# Designing a minibinder against enhancer of rudimentary homolog

A binder for enhancer of rudimentary homolog faces a mixed chemical problem. The site combines exposed strand backbone, which needs hydrogen-bond partners, with aromatic and aliphatic patches, which need nonpolar cover. Charged side chains lie among them and are costly to bury unpaired.

Target sequence: MSHTILLVQPTKRPEGRTYTDYESVNGCMEGVCKLYEEHWKRMNPNSPSITYNISQLCDFIDDVADLSCFVYQADTQTYQPYNKDWIKEKIDMLLC

The starting design was a 92-residue minibinder that met this surface with a short strand and three helices.

Starting binder sequence: SERQFFKLKVSSSSWEEVKAKMFSAVTEEAKKVEDPAELRREVLEAIQKVFAELAADDDDDDDDDDEVVVEEDPNAAETFVRMLEMYKKEQQ

The two are predicted to dock like this:
Amino acid sequence: MSHTILLVQPTKRPEGRTYTDYESVNGCMEGVCKLYEEHWKRMNPNSPSITYNISQLCDFIDDVADLSCFVYQADTQTYQPYNKDWIKEKIDMLLC
Amino acid sequence: SERQFFKLKVSSSSWEEVKAKMFSAVTEEAKKVEDPAELRREVLEAIQKVFAELAADDDDDDDDDDEVVVEEDPNAAETFVRMLEMYKKEQQ
Repeated sequence: MSHTILLVQPTKRPEGRTYTDYESVNGCMEGVCKLYEEHWKRMNPNSPSITYNISQLCDFIDDVADLSCFVYQADTQTYQPYNKDWIKEKIDMLLC
Repeated sequence: SERQFFKLKVSSSSWEEVKAKMFSAVTEEAKKVEDPAELRREVLEAIQKVFAELAADDDDDDDDDDEVVVEEDPNAAETFVRMLEMYKKEQQ
């Protein structure tokens, strides 16, 4: 399990800067999906179920001003930083 | 375990500068932690200390306008979405 810290700046403004953590990279990627799913629900309030594709999710991630994470590497006992493009790639691997 | 989002109010520091300080803190703390079960707690504490220090290092900024505060936000996903909606509205 790789402790993963997610770092978010929603817009270009400093308001809303946040972080949280997860037990694993996959847990973190699921968390990012949940952020999009919350957005999706607000845009589709009358829909009885959530349905979207990877392209819609990636467009959402591109609209976030910053999304990055630090992933713990047990082999080296250090964290590695990863950016938005890496996160999109991992989510694509998770869903496909 | 519970997911907790922490809100940051940092007006003078760039996001990249904030992230760099967080990265240094978590990396240094991870080297010190002997018990893997304590990693999460120790690392999260190190991050909170960084933000407390960022607030304290504003020598000339003192009273109340630009407070650096780390706050838990149990509804951060909803807050995040509201911020996106506000920003898109302002761009119109």

All structures and binding outcomes here came from computational prediction, and none was measured. Each variant was built on the best design up to that point, called the parent sequence. Mutations always refer to binder residues.

## The aromatic face and the margins of the site

The first variant was Phe23→Trp/Leu44→His/Tyr87→Gly. In the first helix, Phe23 lay against target Phe70, Tyr79 and Pro81. Leu44, in the second, touched target Asp21, and Tyr87, in the third, met target Thr11 and Lys12. The change was predicted to be neutral for binding, and the parent sequence stayed.

Trp23 kept the same partners and added a hydrogen bond to the backbone of target Tyr79. His44 hydrogen-bonded to target Tyr19, while Gly87 only grazed the surface. Gains and losses may have cancelled.

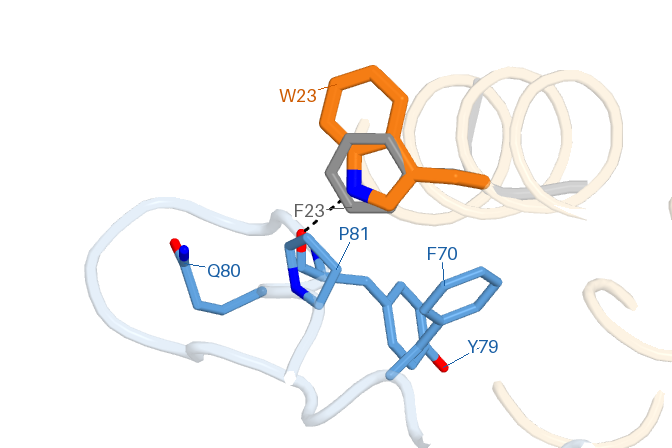
Phe23→Trp beside target Phe70, Tyr79, Gln80 and Pro81, with the old side chain gray, the new one orange and target residues blue. These views use one predicted model apiece and draw its polar contacts as dashes; the text counts only contacts that most of the models share.

Gln4→Gly altered a loop residue whose backbone hydrogen-bonded to target Thr20. Per the model, binding moved neither up nor down, so Gln4 was retained. Glycine made the same bond, as one would expect of an interaction that needs no side chain.

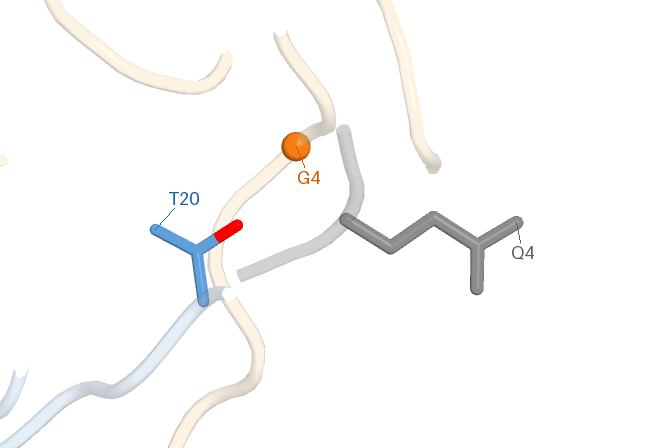
Gln4→Gly beside target Thr20.

Phe23→Leu/Val43→Gln/Met83→Ser touched all three helices. Phe23 covered the patch around target Phe70, Val43 met target His3 and Tyr79, and Met83 lay on target Glu15 and Gly16. The predicted consequence was weakened binding, and the variant was dropped.

Leu23 and Gln43 kept their predecessors' partners, and Ser83 touched target Pro10 instead. Reduced nonpolar cover was a plausible cause, since a side chain can reach the same neighbours while burying less of them, but no single mutation could be blamed.

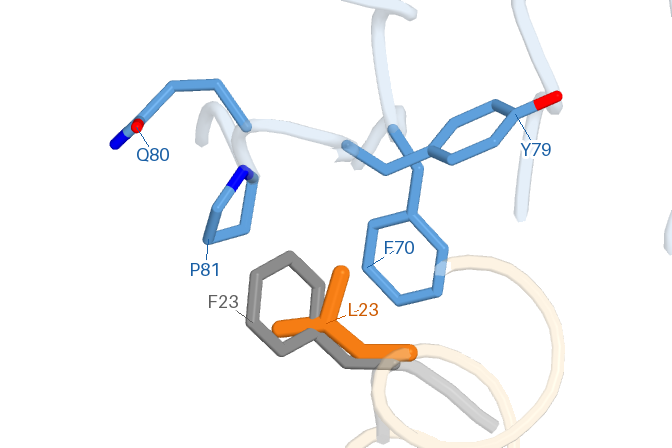
Phe23→Leu beside target Phe70, Tyr79, Gln80 and Pro81.

Glu90→Gln removed a charge near the end of the third helix, where Glu90 formed a salt bridge with target Arg13. The variant was probably as good a binder as the parent sequence by the model's estimate, and was not adopted. Gln90 scarcely reached the arginine. The bridge evidently added little, as is common for ion pairs that water can compete with.

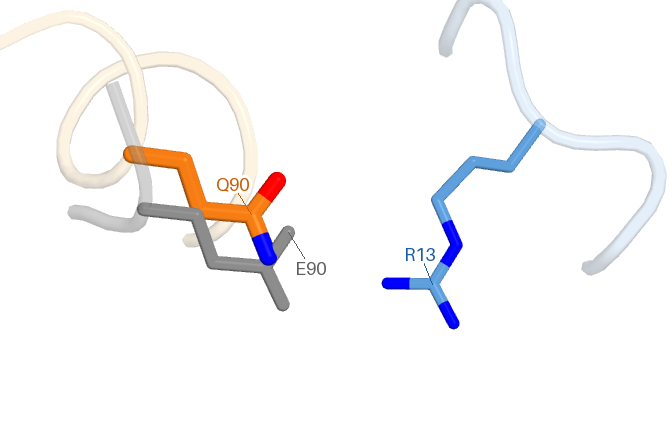
Glu90→Gln beside target Arg13.

## The strand pairing and the helices around it

Next came Leu8→Phe/Leu44→Val/Glu78→Val. Leu8, in the binder's strand, paired its backbone with target Arg17 and rested against that residue and Tyr19. Leu44 touched target Asp21, and Glu78 sat close to the like-charged target Glu38. With these mutations present, the binder's grip was expected to hold steady, and the parent sequence remained.

Phe8 spread across target Arg17, Thr18 and Tyr19 but lost the backbone bond. Both valines kept the old partners, and Val78 removed the pairing of like charges. That relief may have offset poorer strand pairing.

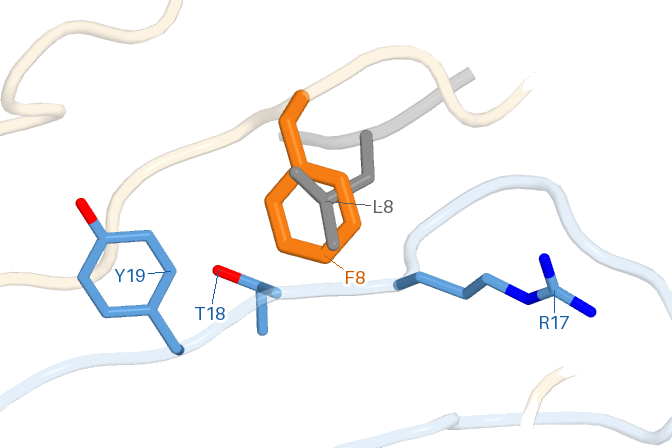
Leu8→Phe beside target Arg17, Thr18 and Tyr19.

In Lys7→Trp/Trp15→Tyr/Thr27→Leu, two of the original residues had little contact: Lys7 brushed target Arg17 and Thr18, and Thr27 brushed target Tyr79. Trp15, in the first helix, nestled among target Leu7, Val8, Gln9, Arg17 and Asp66, and hydrogen-bonded to the aspartate. In terms of predicted binding, this was a large step backward, and it was discarded.

The model could not place the binder reliably, so there were no new contacts to read. Losing tryptophan's broad ring and its hydrogen-bond donor geometry was the leading suspect, although the bulkier residues at 7 and 27 could also have interfered.

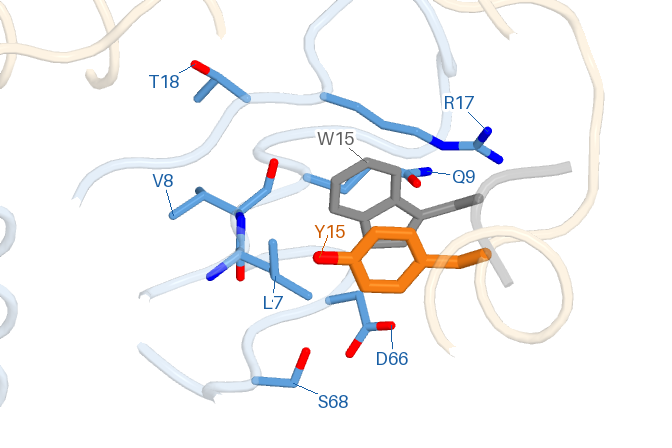
Trp15→Tyr with target Leu7, Val8, Gln9, Arg17 and Asp66 among the surrounding residues.

Leu84→Met changed a third-helix residue that leaned on target Pro10 and Phe60. The model indicated that the change helped binding, and this variant became the parent sequence.

Met84 kept target Pro10 and exchanged Phe60 for Asp63 and Val64. Methionine is longer than leucine, unbranched and flexible, which probably let it follow this surface more closely while staying nonpolar. Because the mutation came alone, the gain could be assigned to it.

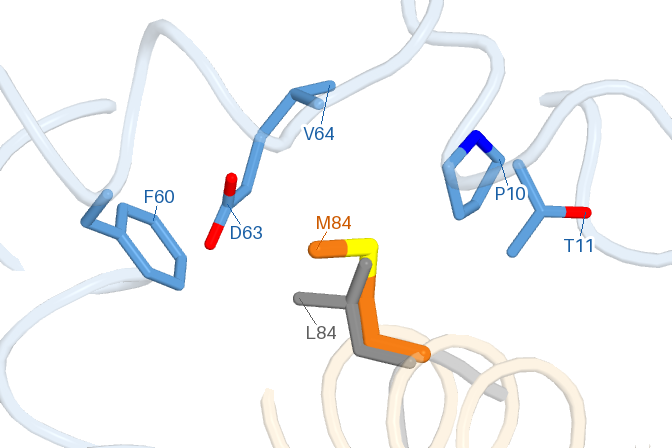
Leu84→Met beside target Pro10, Thr11, Phe60, Asp63 and Val64.

Ser14→Thr/Phe23→Val/Leu44→Lys followed. Ser14, in a loop, only skimmed target Arg17. Phe23 now touched target Gln80 as well as Phe70, Tyr79 and Pro81, and Leu44 still met target Asp21. Computed binding moved downward, and the mutations were not kept.

Thr14 remained peripheral, Val23 lost target Gln80, and Lys44 formed a salt bridge with target Asp21. The new ion pair did not rescue the variant. As with leucine earlier, a smaller aliphatic residue at 23 may have covered the aromatic patch poorly.

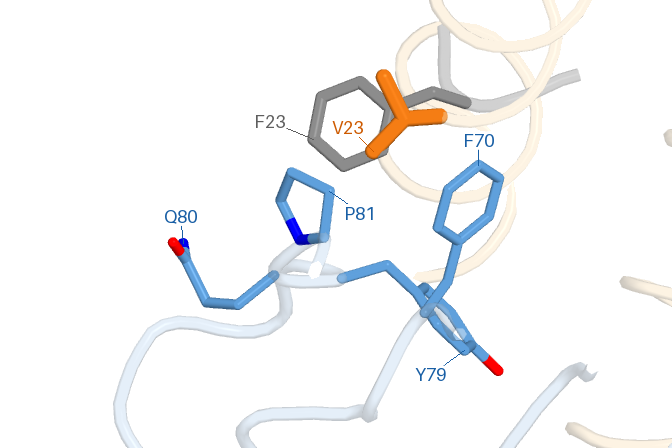
Phe23→Val beside target Phe70, Tyr79, Gln80 and Pro81.

Phe5→Val/Lys7→Gln/Leu8→Val reworked the binder's strand and the loop leading into it. Phe5 lay on target Thr18 and Thr20, and Lys7 hardly touched Arg17 and Thr18. Leu8 paired with the backbone of target Arg17 and contacted Arg17, Thr18 and Tyr19. The modelled consequence was strengthened binding, and all three mutations joined Met84 in the parent sequence.

Val5 kept both threonines, and Gln7 settled against target Gly16 and Thr18. Val8 preserved the backbone bond and the contact with target Tyr19. Valine's branching favors an extended backbone, and glutamine removed a positive charge near target Arg17. Either effect could have helped, but their shares were not separated.

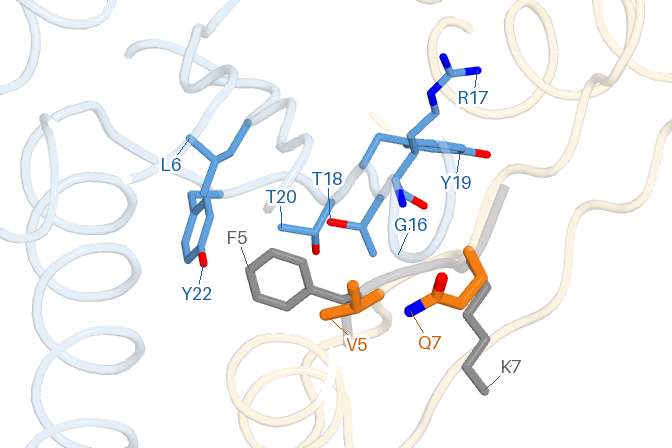
Phe5→Val and Lys7→Gln along the target segment that includes Gly16, Arg17, Thr18, Tyr19 and Thr20.

## Helix packing around target Tyr19 and Tyr72

In Phe23→Leu/Ile47→Met/Ala76→Pro, Phe23 again started on the patch around target Phe70. Ile47, in the second helix, touched target Tyr19, while Ala76, early in the third, had no lasting target contact. The variant was probably a much weaker binder than the parent sequence, according to the model, and was set aside.

Leu23 lost target Gln80, Met47 reached target Ile5 as well as Tyr19, and Pro76 stayed clear of the target. These small shifts did not explain so large a drop. The smaller residue at 23 remained a suspect, and proline may also have disturbed its helix.

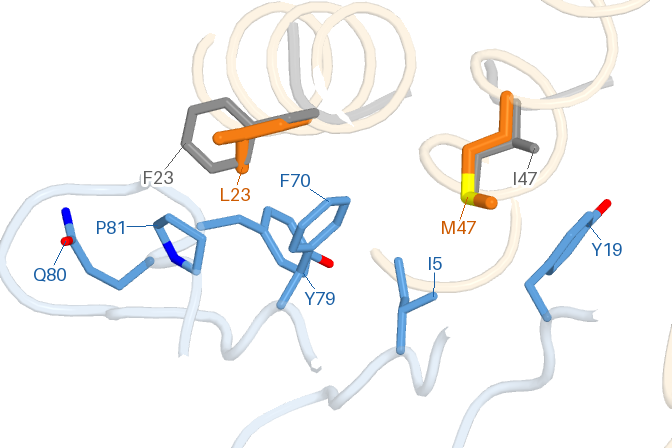
Phe23→Leu and Ile47→Met with target Ile5, Tyr19, Phe70, Tyr79, Gln80 and Pro81.

Phe51→Ser replaced a second-helix ring that rested on target Tyr19. With serine present, the binder's hold was predicted to loosen, so Phe51 stayed.

Ser51 made no persistent contact. Elsewhere, binder Gln4 lost its bond to target Thr20, Gln7 left target Gly16, and Met22 left target Leu7. This single mutation suggested that the ring both covered the tyrosine and supported nearby parts of the binder.

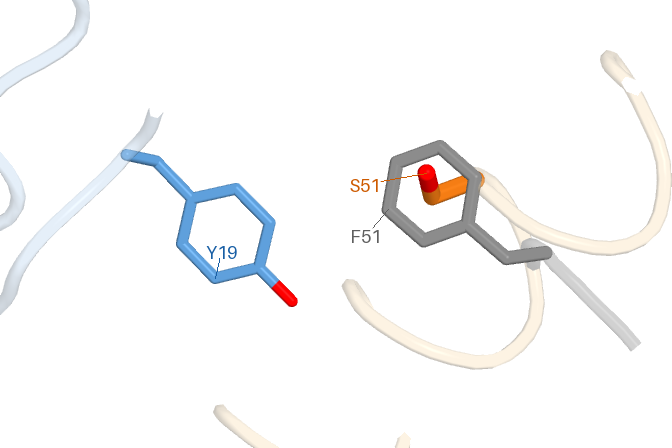
Phe51→Ser beside target Tyr19.

Phe6→Tyr/Asn75→Asp/Glu85→Asp combined three chemically modest substitutions. Phe6 paired its backbone with target Tyr19 and lay against it, Asn75 sat in a loop without steady target contact, and Glu85 formed a salt bridge with target Arg42. For predicted binding, this was a major step backward, and the parent sequence was unchanged.

Tyr6 retained both interactions and Asp75 stayed out of contact, but the shorter Asp85 lost the bridge. Binder Gln4 and Val5 also let go of target Thr20. The added hydroxyl may have unsettled the strand, or the lost bridge may have mattered, and this variant could not distinguish the two.

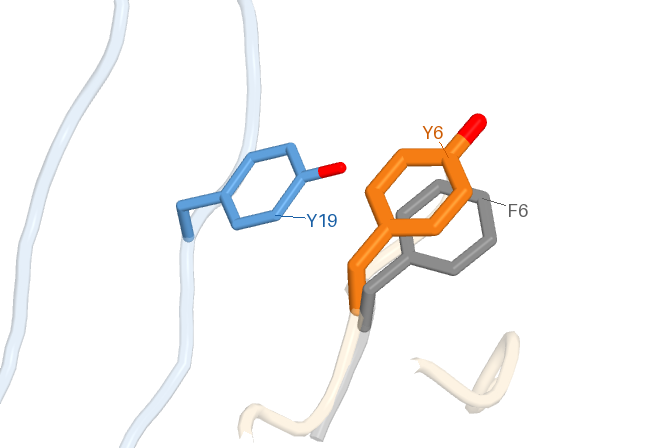
Phe6→Tyr beside target Tyr19.

Leu39→Arg put a charge in the second helix where leucine touched target Tyr72. The change was computed to be neutral for binding and was not carried forward. Arg39 still lay against the tyrosine, probably because its long hydrocarbon stem could stand in for leucine while its charged tip stayed in water.

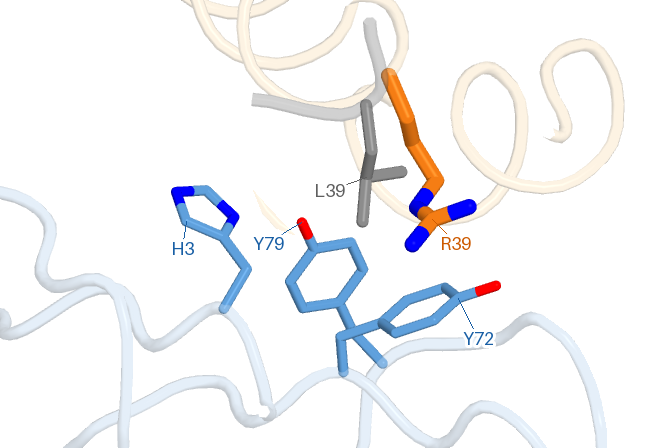
Leu39→Arg beside target His3, Tyr72 and Tyr79.

## The target's Pro10 loop and charged side chains

Val5→Asn/Met83→Asn/Glu90→Asp involved both ends of the binder. Val5 touched target Thr18 and Thr20, Met83 lay on target Pro10 and Glu15, and Glu90 paired with target Arg13. Per the model, binding moved downward, and the variant was rejected.

Asn5 traded its packing for a hydrogen bond to target Thr20, Asn83 kept only target Pro10, and Asp90 preserved the salt bridge. The asparagines were therefore the likelier cause. A polar amide must give up water at an interface, and a new hydrogen bond may not repay lost nonpolar packing.

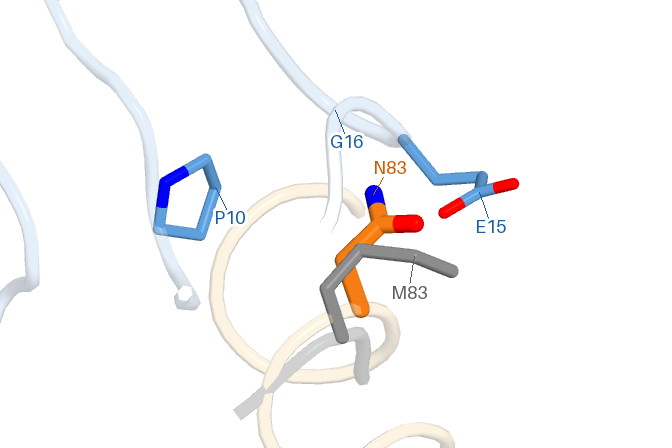
Met83→Asn beside target Pro10, Glu15 and Gly16.

Arg82→Glu reversed the charge of a third-helix residue that made no consistent target contact in the parent sequence. The predicted consequence was preserved binding, and Arg82 was kept. Glu82 did form a salt bridge with target Arg42. Binder Glu85 already paired with that arginine, so another acidic partner may have had little to add.

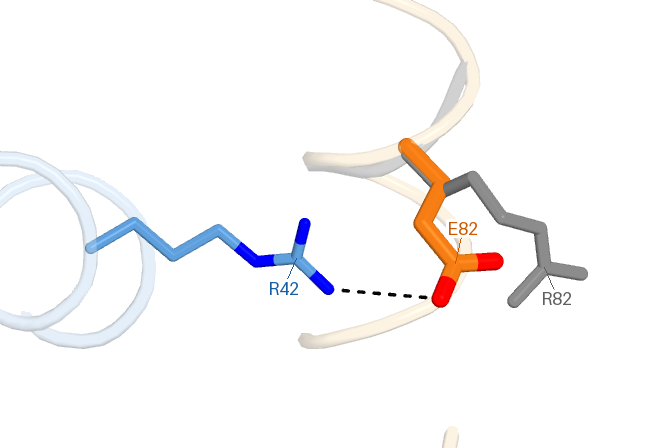
Arg82→Glu beside target Arg42.

Trp15→His/Leu39→Asp/Met83→Leu altered a residue in each helix. Trp15 occupied its site between target Leu7, Arg17 and Asp66, Leu39 touched target Tyr72, and Met83 met target Pro10 and Glu15. The prediction made this probably a far weaker binder than the parent sequence, and it went no further.

No trustworthy bound arrangement emerged. Both variants that replaced Trp15 with a smaller ring ended this way, which strengthened the case for tryptophan without isolating it. Aspartate also lacks the long stem that may have made arginine acceptable at 39.

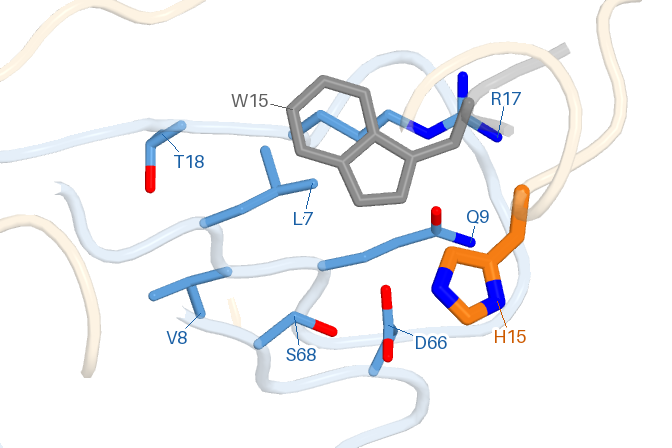
Trp15→His with target Leu7, Val8, Gln9, Arg17 and Asp66 among the surrounding residues.

In Val10→Ala/Arg40→Leu/Ala77→Lys, the strand residue Val10 had only glanced off target Arg17. Arg40, in the second helix, touched target His3 and formed a salt bridge with Asp21, and Ala77, in the third, sat against target Glu38. With these mutations, the binder's hold was expected to loosen sharply, and they were not adopted.

Ala10 touched target Pro14, Leu40 kept His3 but lost the bridge, and Lys77 met target Lys34, Leu35 and Glu38. Several contacts in and near the binder's strand also disappeared. Leaving target Asp21 without its partner, or crowding a lysine against target Lys34, could each have contributed.

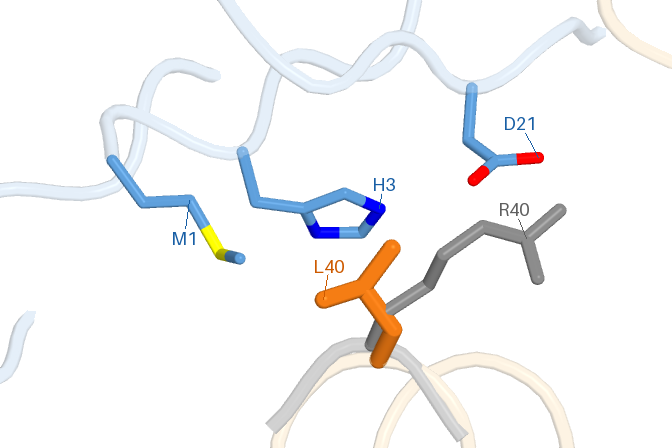
Arg40→Leu beside target Met1, His3 and Asp21.

## The interface as a whole

The best design carried Phe5→Val/Lys7→Gln/Leu8→Val/Leu84→Met. It was predicted to bind far better than the starting design, with a confidently modelled interface.

Final binder sequence: SERQVFQVKVSSSSWEEVKAKMFSAVTEEAKKVEDPAELRREVLEAIQKVFAELAADDDDDDDDDDEVVVEEDPNAAETFVRMMEMYKKEQQ

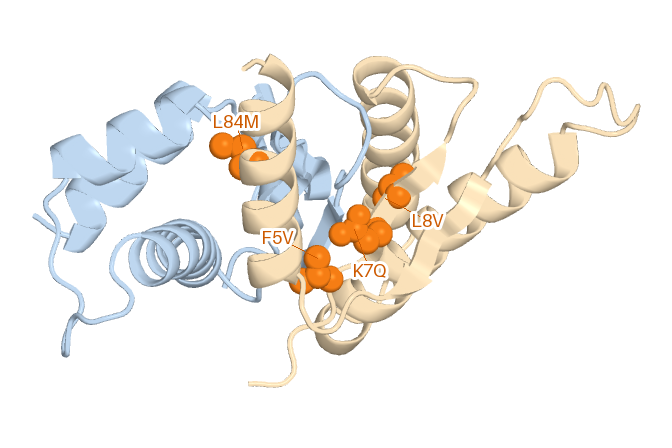
The final complex, with the target pale blue, the binder pale orange and side chains that differ from the start shown as orange spheres.

The predictions favored a binder strand whose positions 6 and 8 paired with the backbone of target Tyr19 and Arg17, with Val5, Gln7 and Val8 preferred as a set. Around it they favored large rings: binder Trp15 between target Leu7, Arg17 and Asp66, Phe23 on target Phe70, Tyr79 and Pro81, and Phe51 on target Tyr19. Only the last was tested alone, and tryptophan appeared acceptable at 23.

On the third helix, the favored design put nonpolar side chains around target Pro10: flexible Met84, alongside Met83 and the never-mutated Phe80. It also kept salt bridges from binder Arg40 to target Asp21 and from Glu85 to target Arg42. Variants that broke either were predicted to bind much worse, though each carried other mutations.

Binder positions 4, 39, 82 and 90 tolerated the single substitutions tried, and the extra salt bridges brought no evident predicted gain. The main things to avoid, by these predictions, were shrinking the rings at 15, 23 and 51 and trading nonpolar packing for small polar side chains.